# Designing a nanobody against a DUF4258 protein

The target is a bacterial DUF4258 domain-containing protein: MNIEFSRHALRRIKLYGISESDVKKIIAKSKKLNKGYNEIIEPVPNFKYPIKVVLTREDDYLTIITAYPLKRGLK

The starting nanobody, numbered sequentially rather than by an antibody scheme: QVQLQESGGGLVQPGGSLRLSCAASGRTSTTFSDSWFRQAPGKEREFVAVAVWEIGRTFYADSVQGRFTVSRDDAKNTVYLQMNSLKPEDTAVYYCAIELEDDDGVIYQYWGQGTQVTVSS

A model of the two together, with the target as the first chain:
Amino acid sequence: MNIEFSRHALRRIKLYGISESDVKKIIAKSKKLNKGYNEIIEPVPNFKYPIKVVLTREDDYLTIITAYPLKRGLK
Amino acid sequence: QVQLQESGGGLVQPGGSLRLSCAASGRTSTTFSDSWFRQAPGKEREFVAVAVWEIGRTFYADSVQGRFTVSRDDAKNTVYLQMNSLKPEDTAVYYCAIELEDDDGVIYQYWGQGTQVTVSS
Repeated sequence: MNIEFSRHALRRIKLYGISESDVKKIIAKSKKLNKGYNEIIEPVPNFKYPIKVVLTREDDYLTIITAYPLKRGLK
Repeated sequence: QVQLQESGGGLVQPGGSLRLSCAASGRTSTTFSDSWFRQAPGKEREFVAVAVWEIGRTFYADSVQGRFTVSRDDAKNTVYLQMNSLKPEDTAVYYCAIELEDDDGVIYQYWGQGTQVTVSS
């Protein structure tokens, strides 16, 4: 899988102190990525809240749209 | 705390239309996204649609692309899901979800209670 970060995603991860490597590790833990829109939410060591990664998939290419720490509300 | 209430579900014939509403209370000015998910009996919850406001884009699951449309009425603080050309496989409980940034800079996710949509002959 080829991973490319959008400008928006790079700005967001810089804002929250998330590295590109952190995002790539989150993606690697995902069992299945759909064609098109995907959301992945994973806890990451040293972060208080899980990190949500939003990406799109086209064939073998992944575009990271945004990523940020997310506190889930109650269902 | 934000509370979400879905409405507009019901029973409809195949080929029919429904419009779901997601009214929010306590919504702040910093909304990251408004989403719709659905869950059919015996299946996992699945993505339907999302408006990602921070980038100005809307995404749809392949199964609903071209049939469903997300829209928003800022004055009513309400997001809609227009569902056209409904099929039996669209039968599910539909949930709205919202993500917003509060004053401390933390993005919070909230879910509605769900509304039943049944598409049957």

All structures and binding outcomes here are computed predictions, and none has been measured.

## Design 1

Q: In the starting binder, Phe32 touches target Arg12 and Tyr68, Glu99 pairs with target Lys52, and Val106 and Tyr108 flank target Lys71. Are F32L, E99R, V106Q and Y108I together predicted to strengthen or weaken binding?

A: To weaken it greatly. Leu32 only grazes target Arg12, while Arg99 reaches target Glu39 but puts positive charge beside Lys52. Either could be costly.

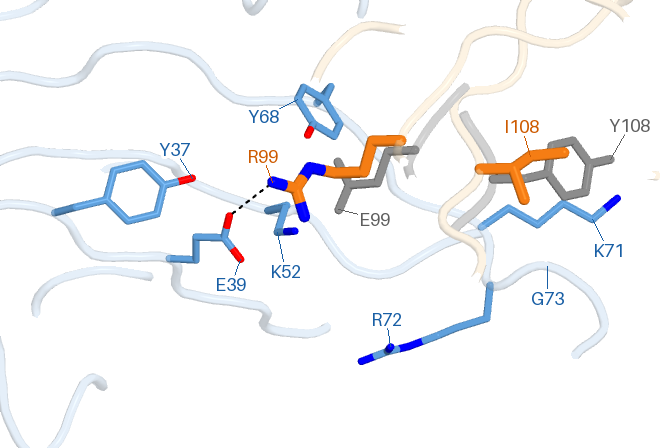
E99R and Y108I near target Glu39, Lys52 and Lys71, with old side chains gray, new ones orange and target residues blue. Each close-up shows one of several predicted models, with close polar atoms joined by dashes; a bond that most other predictions lack is treated as absent in the text.

## Design 2

Q: Val50 in CDR2 rests against target Tyr37. Is predicted binding better after V50I?

A: No, it's far worse. Isoleucine still meets that ring, but binder Ile55 loses target Ile65. The extra carbon may crowd a snug spot.

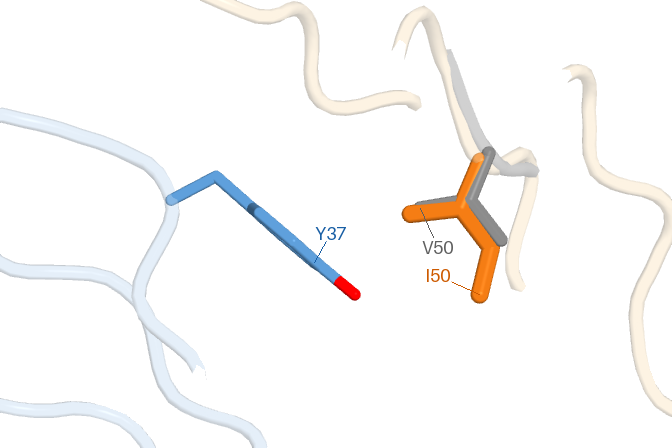
V50I beside target Tyr37.

## Design 3

Q: Binder Glu54 hydrogen-bonds to target His8 and Thr66 and pairs with Arg12. Binder Phe32 touches target Arg12 and Tyr68, Ile55 target His8 and Ile65, and Tyr108 target Lys71. Do F32N, E54S, I55R and Y108F give tighter modelled binding than the current lead?

A: No, much looser. Asn32 gains hydrogen bonds, but Ser54 gives up the salt bridge and Arg55 loses target Ile65. The missing acid is one plausible cause.

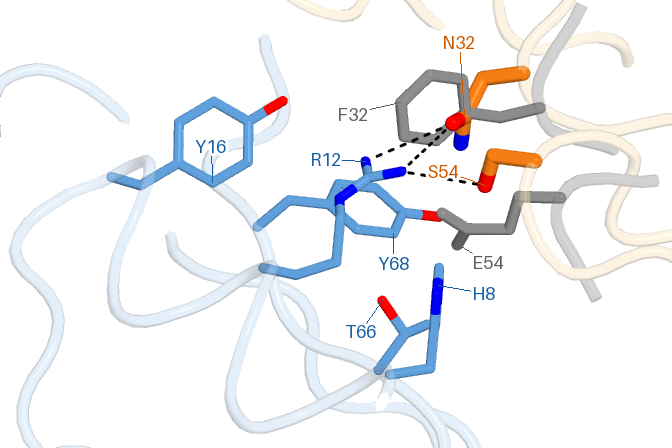
E54S and F32N near target His8, Arg12 and Tyr68.

## Design 4

Q: Ile107 in CDR3 lies against target Tyr16, Tyr68 and Leu70. Is I107V a good or bad idea?

A: Neither, as predicted binding holds steady, so the lead stays. Valine loses target Tyr16 but keeps the other two and the backbone hydrogen bond to Lys71, which apparently suffices.

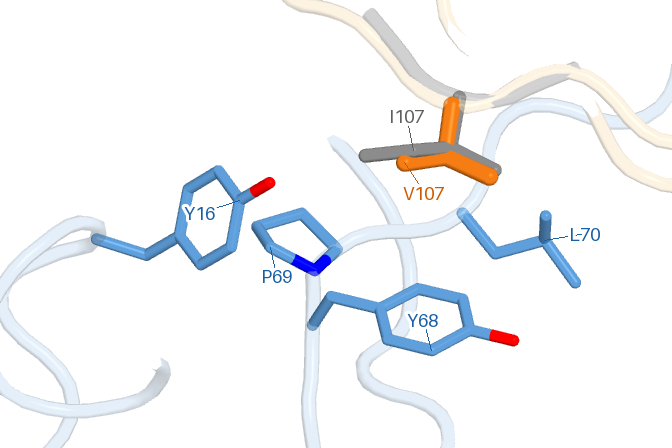
I107V near target Tyr16, Tyr68 and Leu70.

## Design 5

Q: Glu54 in CDR2 links target His8, Arg12 and Thr66. Is E54D predicted to strengthen or weaken binding?

A: To weaken it. Aspartate keeps target His8 and the Arg12 salt bridge but loses Thr66, suggesting that reach matters as well as charge.

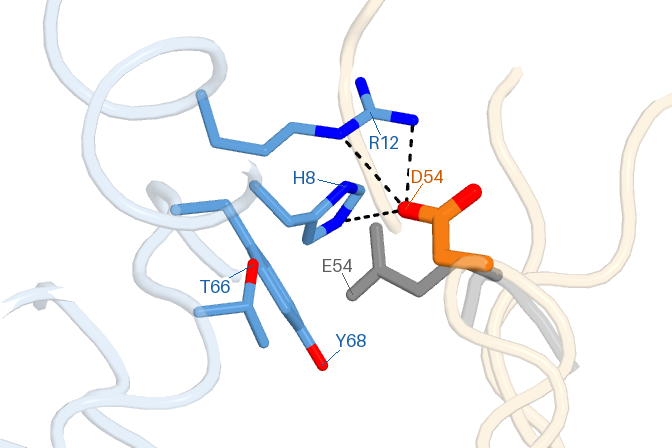
E54D near target His8, Arg12 and Thr66.

## Design 6

Q: Gln109 in CDR3 touches target Leu70 and bonds backbone to backbone with Lys71 and Gly73. Is computed binding better after Q109M?

A: No, it's worse. Methionine keeps the same contacts, so they don't explain the drop.

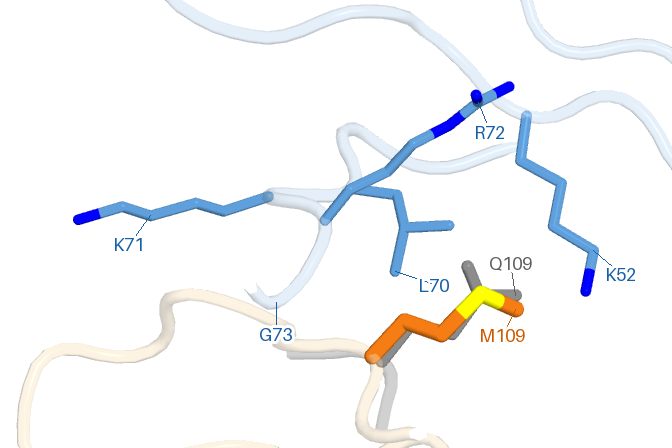
Q109M near target Leu70, Lys71 and Gly73.

## Design 7

Q: Binder Glu54 and Glu99 pair with target Arg12 and Lys52, while binder Val106 and Ile107 line the target's Lys71 loop. Are E54D, E99I, V106L and I107P expected to bind more tightly than the current lead?

A: No, far less tightly, and in a different pose. Both salt bridges vanish, as does the backbone bond to target Lys71. Proline has no amide hydrogen to donate, which may contribute.

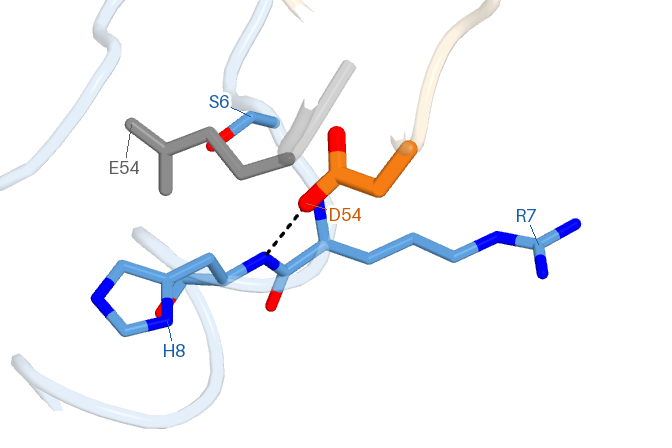
E54D near target Ser6, Arg7 and His8, with the old binder laid onto the new pose.

## Design 8

Q: Binder Phe32 touches target Arg12 and Tyr68, Val50 target Tyr37, Ile55 target His8 and Ile65, and Glu99 target Lys52. Is combining F32W, V50I, I55N and E99Q a good or bad idea?

A: Bad, since predicted binding falls steeply. The binder cannot be placed reliably, so its contacts are unknown. V50I was already damaging alone.

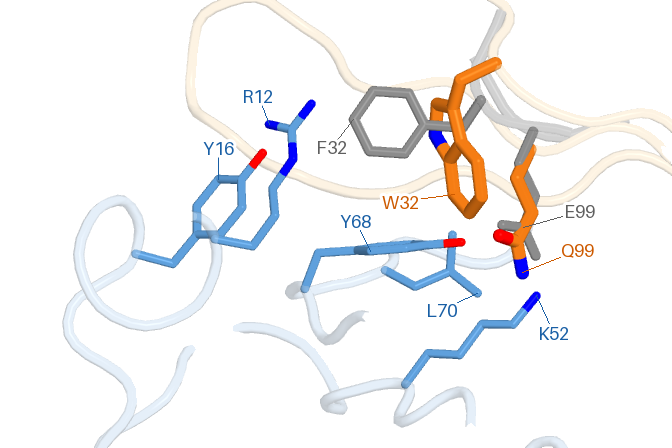
F32W and E99Q laid onto the earlier pose, near target Arg12, Lys52 and Tyr68.

## Design 9

Q: Phe32 in CDR1 sits against target Arg12 and Tyr68. Is F32Y predicted to strengthen or weaken binding?

A: To strengthen it, making this the current lead. The ring keeps its partners, and the added hydroxyl hydrogen-bonds to target His8 and Thr66. That seems to outweigh small packing losses at binder Ile55 and Glu99.

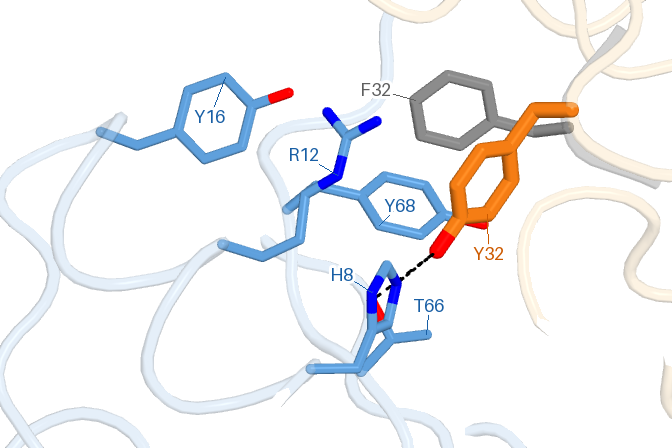
F32Y among target His8, Arg12, Thr66 and Tyr68.

## Design 10

Q: Binder Tyr32 now bonds to target His8 and Thr66. Is modelled binding better after Y32W?

A: No, it's worse. Tryptophan still covers target Arg12 and Tyr68 but loses both hydrogen bonds, and salt bridges from binder Glu54 to target Arg11 and binder Glu101 to target Arg12 disappear. A bigger ring seems no substitute for the hydroxyl.

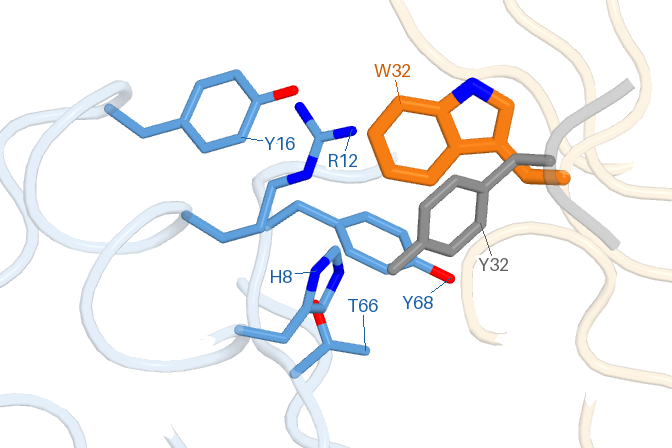
Y32W among target His8, Arg12, Thr66 and Tyr68.

## Design 11

Q: In the current lead, Val106 in CDR3 has no lasting target contact. Is V106Q predicted to bind more tightly?

A: Yes, and it becomes the lead. Glutamine reaches target Tyr49 and hydrogen-bonds to the backbone of Pro69, so its length and amide probably both help.

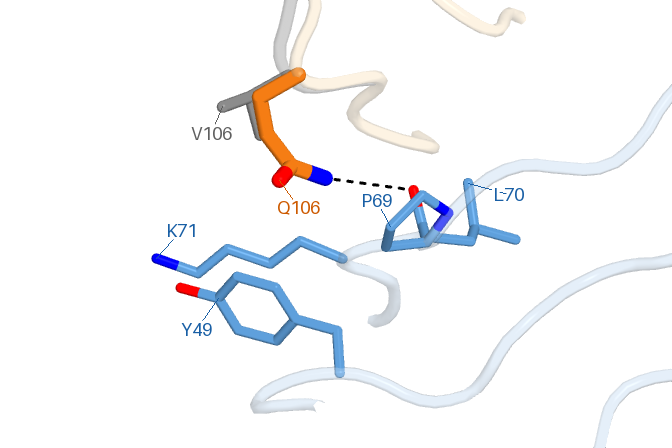
V106Q near target Tyr49 and Pro69.

## Design 12

Q: Thr30 in CDR1 makes no regular contact with the target. Is T30R a good or bad idea?

A: Neither, really. Predicted binding holds steady, and the mutation is dropped. Arginine comes near the like charge of target Arg12, apparently at little cost.

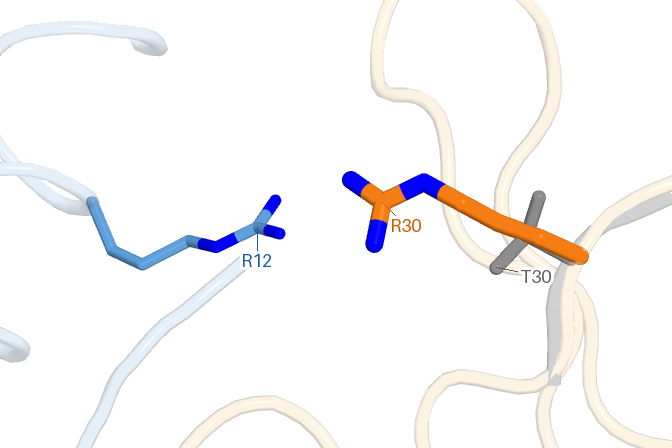
T30R near target Arg12.

## Design 13

Q: Binder Gln109 lies against target Leu70, its backbone bonded to Lys71. Is Q109R predicted to strengthen or weaken binding?

A: To weaken it. Arginine forms a salt bridge with target Glu39 but also approaches the positive Lys52, which may offset the gain in this setting.

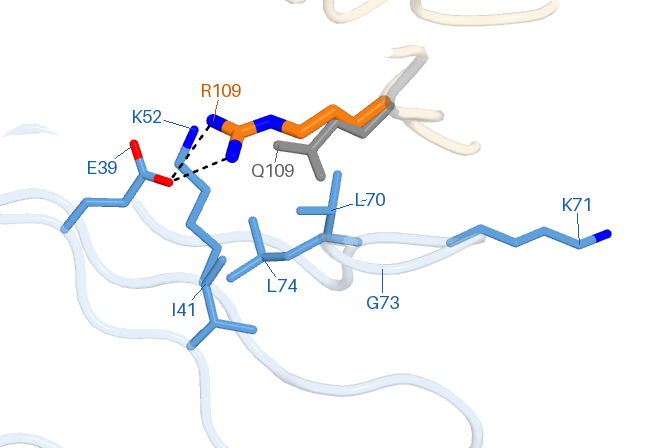
Q109R near target Glu39, Lys52 and Leu70.

## Design 14

Q: Binder Val50 still rests against target Tyr37. Is computed binding better after V50G?

A: No, it's far worse. Glycine loses that contact, and CDR3 lets go of target Tyr49 and loosens at Leu70. Since isoleucine also fared badly, this spot seems to need valine's size.

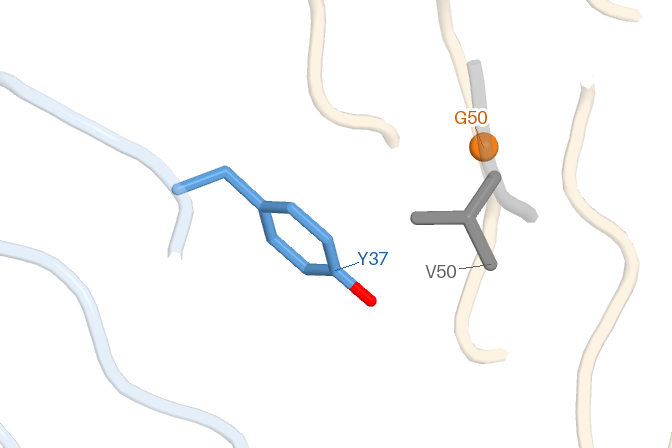
V50G beside target Tyr37.

## Design 15

Q: Binder Tyr32 bonds to target His8 and Thr66, binder Glu99 and Glu101 pair with target Lys52 and Arg12, and binder Tyr108 touches target Lys71. Do Y32L, E99H, E101L and Y108R give tighter modelled binding?

A: No, much looser, and the pose shifts. Tyr32's hydrogen bonds and both salt bridges go, along with those of binder Glu54. New packing apparently cannot replace this polar network.

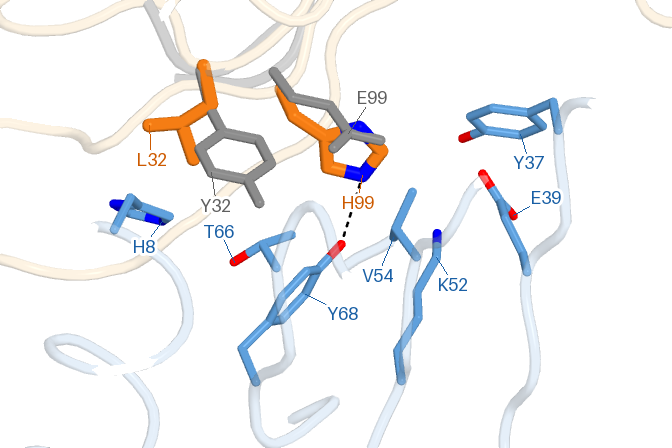
E99H and Y32L near target His8, Lys52 and Tyr68, with the old binder laid onto the new pose.

## Design 16

Q: Binder Val52, Trp53 and Leu100 have no lasting target contacts, and Gln109 touches target Leu70. Is combining V52F, W53P, L100F and Q109R a good or bad idea?

A: Good, as predicted affinity rises, and all four enter the lead. Phe52 meets target Tyr37 and Val54, Arg109 pairs with target Glu39, and Pro53 and Phe100 stay out of contact. Phe52's packing is a plausible cause, especially as Q109R alone hurt, but it is never tested separately.

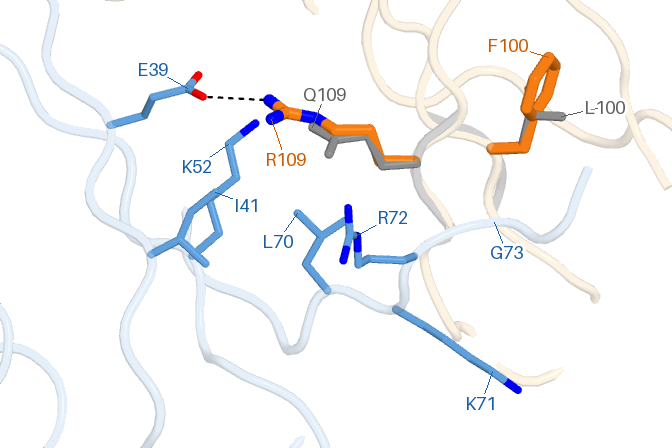
Q109R and L100F, with target Glu39, Lys52 and Leu70.

## Design 17

Q: Binder Arg109 now sits between target Glu39 and Lys52, against Leu70. Is R109S predicted to strengthen or weaken binding?

A: Neither, so the lead stays. Serine keeps only the backbone bonds to target Lys71 and Gly73, suggesting that arginine's side chain adds little overall.

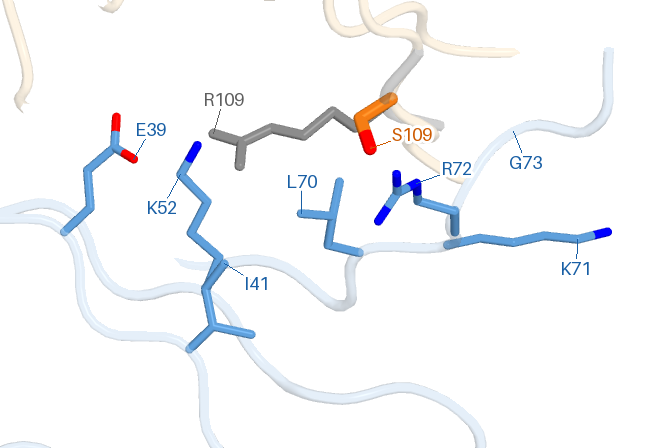
R109S near target Glu39, Lys52, Lys71 and Gly73.

## Design 18

Q: Tyr110 in CDR3 leans on target Gly73 and Leu74. Is predicted binding better after Y110F?

A: It's about unchanged, and tyrosine stays. Phenylalanine makes the same contacts, so this hydroxyl looks dispensable.

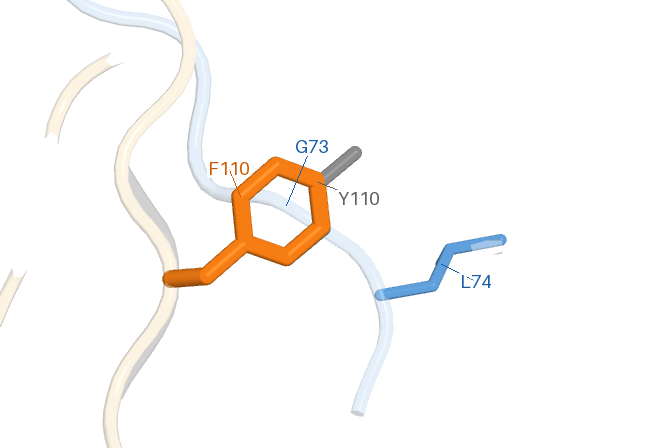
Y110F beside target Gly73 and Leu74.

## Design 19

Q: Binder Thr31 is out of contact, Arg57 grazes target Ile65, Gln106 bonds to target Pro69, and Arg109 pairs with target Glu39. Are T31V, R57S, Q106V and R109Q expected to bind more tightly than the current lead?

A: No, about as tightly, and none is kept. Val106 loses the Pro69 bond, while Gln109 gains one to target Arg72. These may cancel, or Gln106 may matter less here.

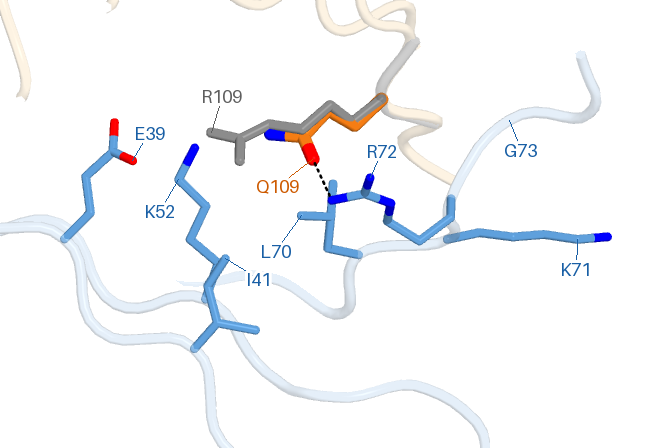
R109Q near target Glu39, Lys71 and Arg72.

## What the target wants

The best is design 16, which carries F32Y, V52F, W53P, L100F, V106Q and Q109R and is predicted to bind far better than the start: QVQLQESGGGLVQPGGSLRLSCAASGRTSTTYSDSWFRQAPGKEREFVAVAFPEIGRTFYADSVQGRFTVSRDDAKNTVYLQMNSLKPEDTAVYYCAIEFEDDDGQIYRYWGQGTQVTVSS

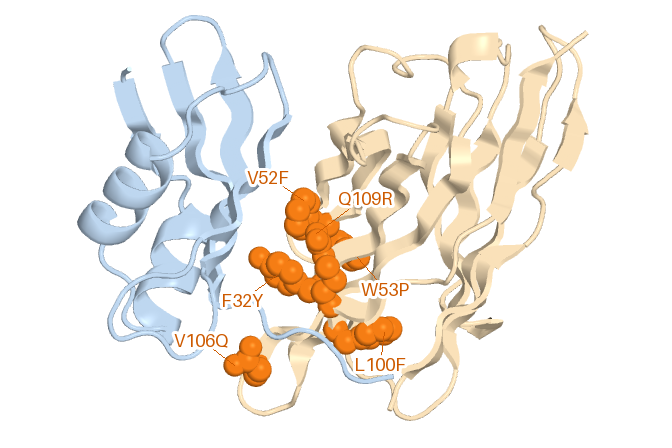
The final complex, with the target pale blue, the binder pale orange and changed side chains as orange spheres.

Around target His8, Arg12 and Thr66, the predictions favor tyrosine at binder position 32, supplying both ring and hydroxyl, and glutamate over aspartate at 54. The best design also keeps Glu99 and Glu101 opposite target Lys52 and Arg12, though these acids were only ever replaced alongside other mutations.

At target Tyr37, they favor valine at binder position 50, surrounded by Phe47, Phe59 and probably Phe52. Along the target's Pro69 to Leu74 loop, they favor intact backbone bonds from binder 107 and 109, with a branched hydrophobic residue at 107, a ring at 110 and, in at least one setting, glutamine at 106.

They argue against enlarging or removing Val50, stripping the acids, or placing tryptophan at 32 or methionine at 109. A new salt bridge to target Glu39 is not enough to improve predicted binding, perhaps because Lys52 sits so close.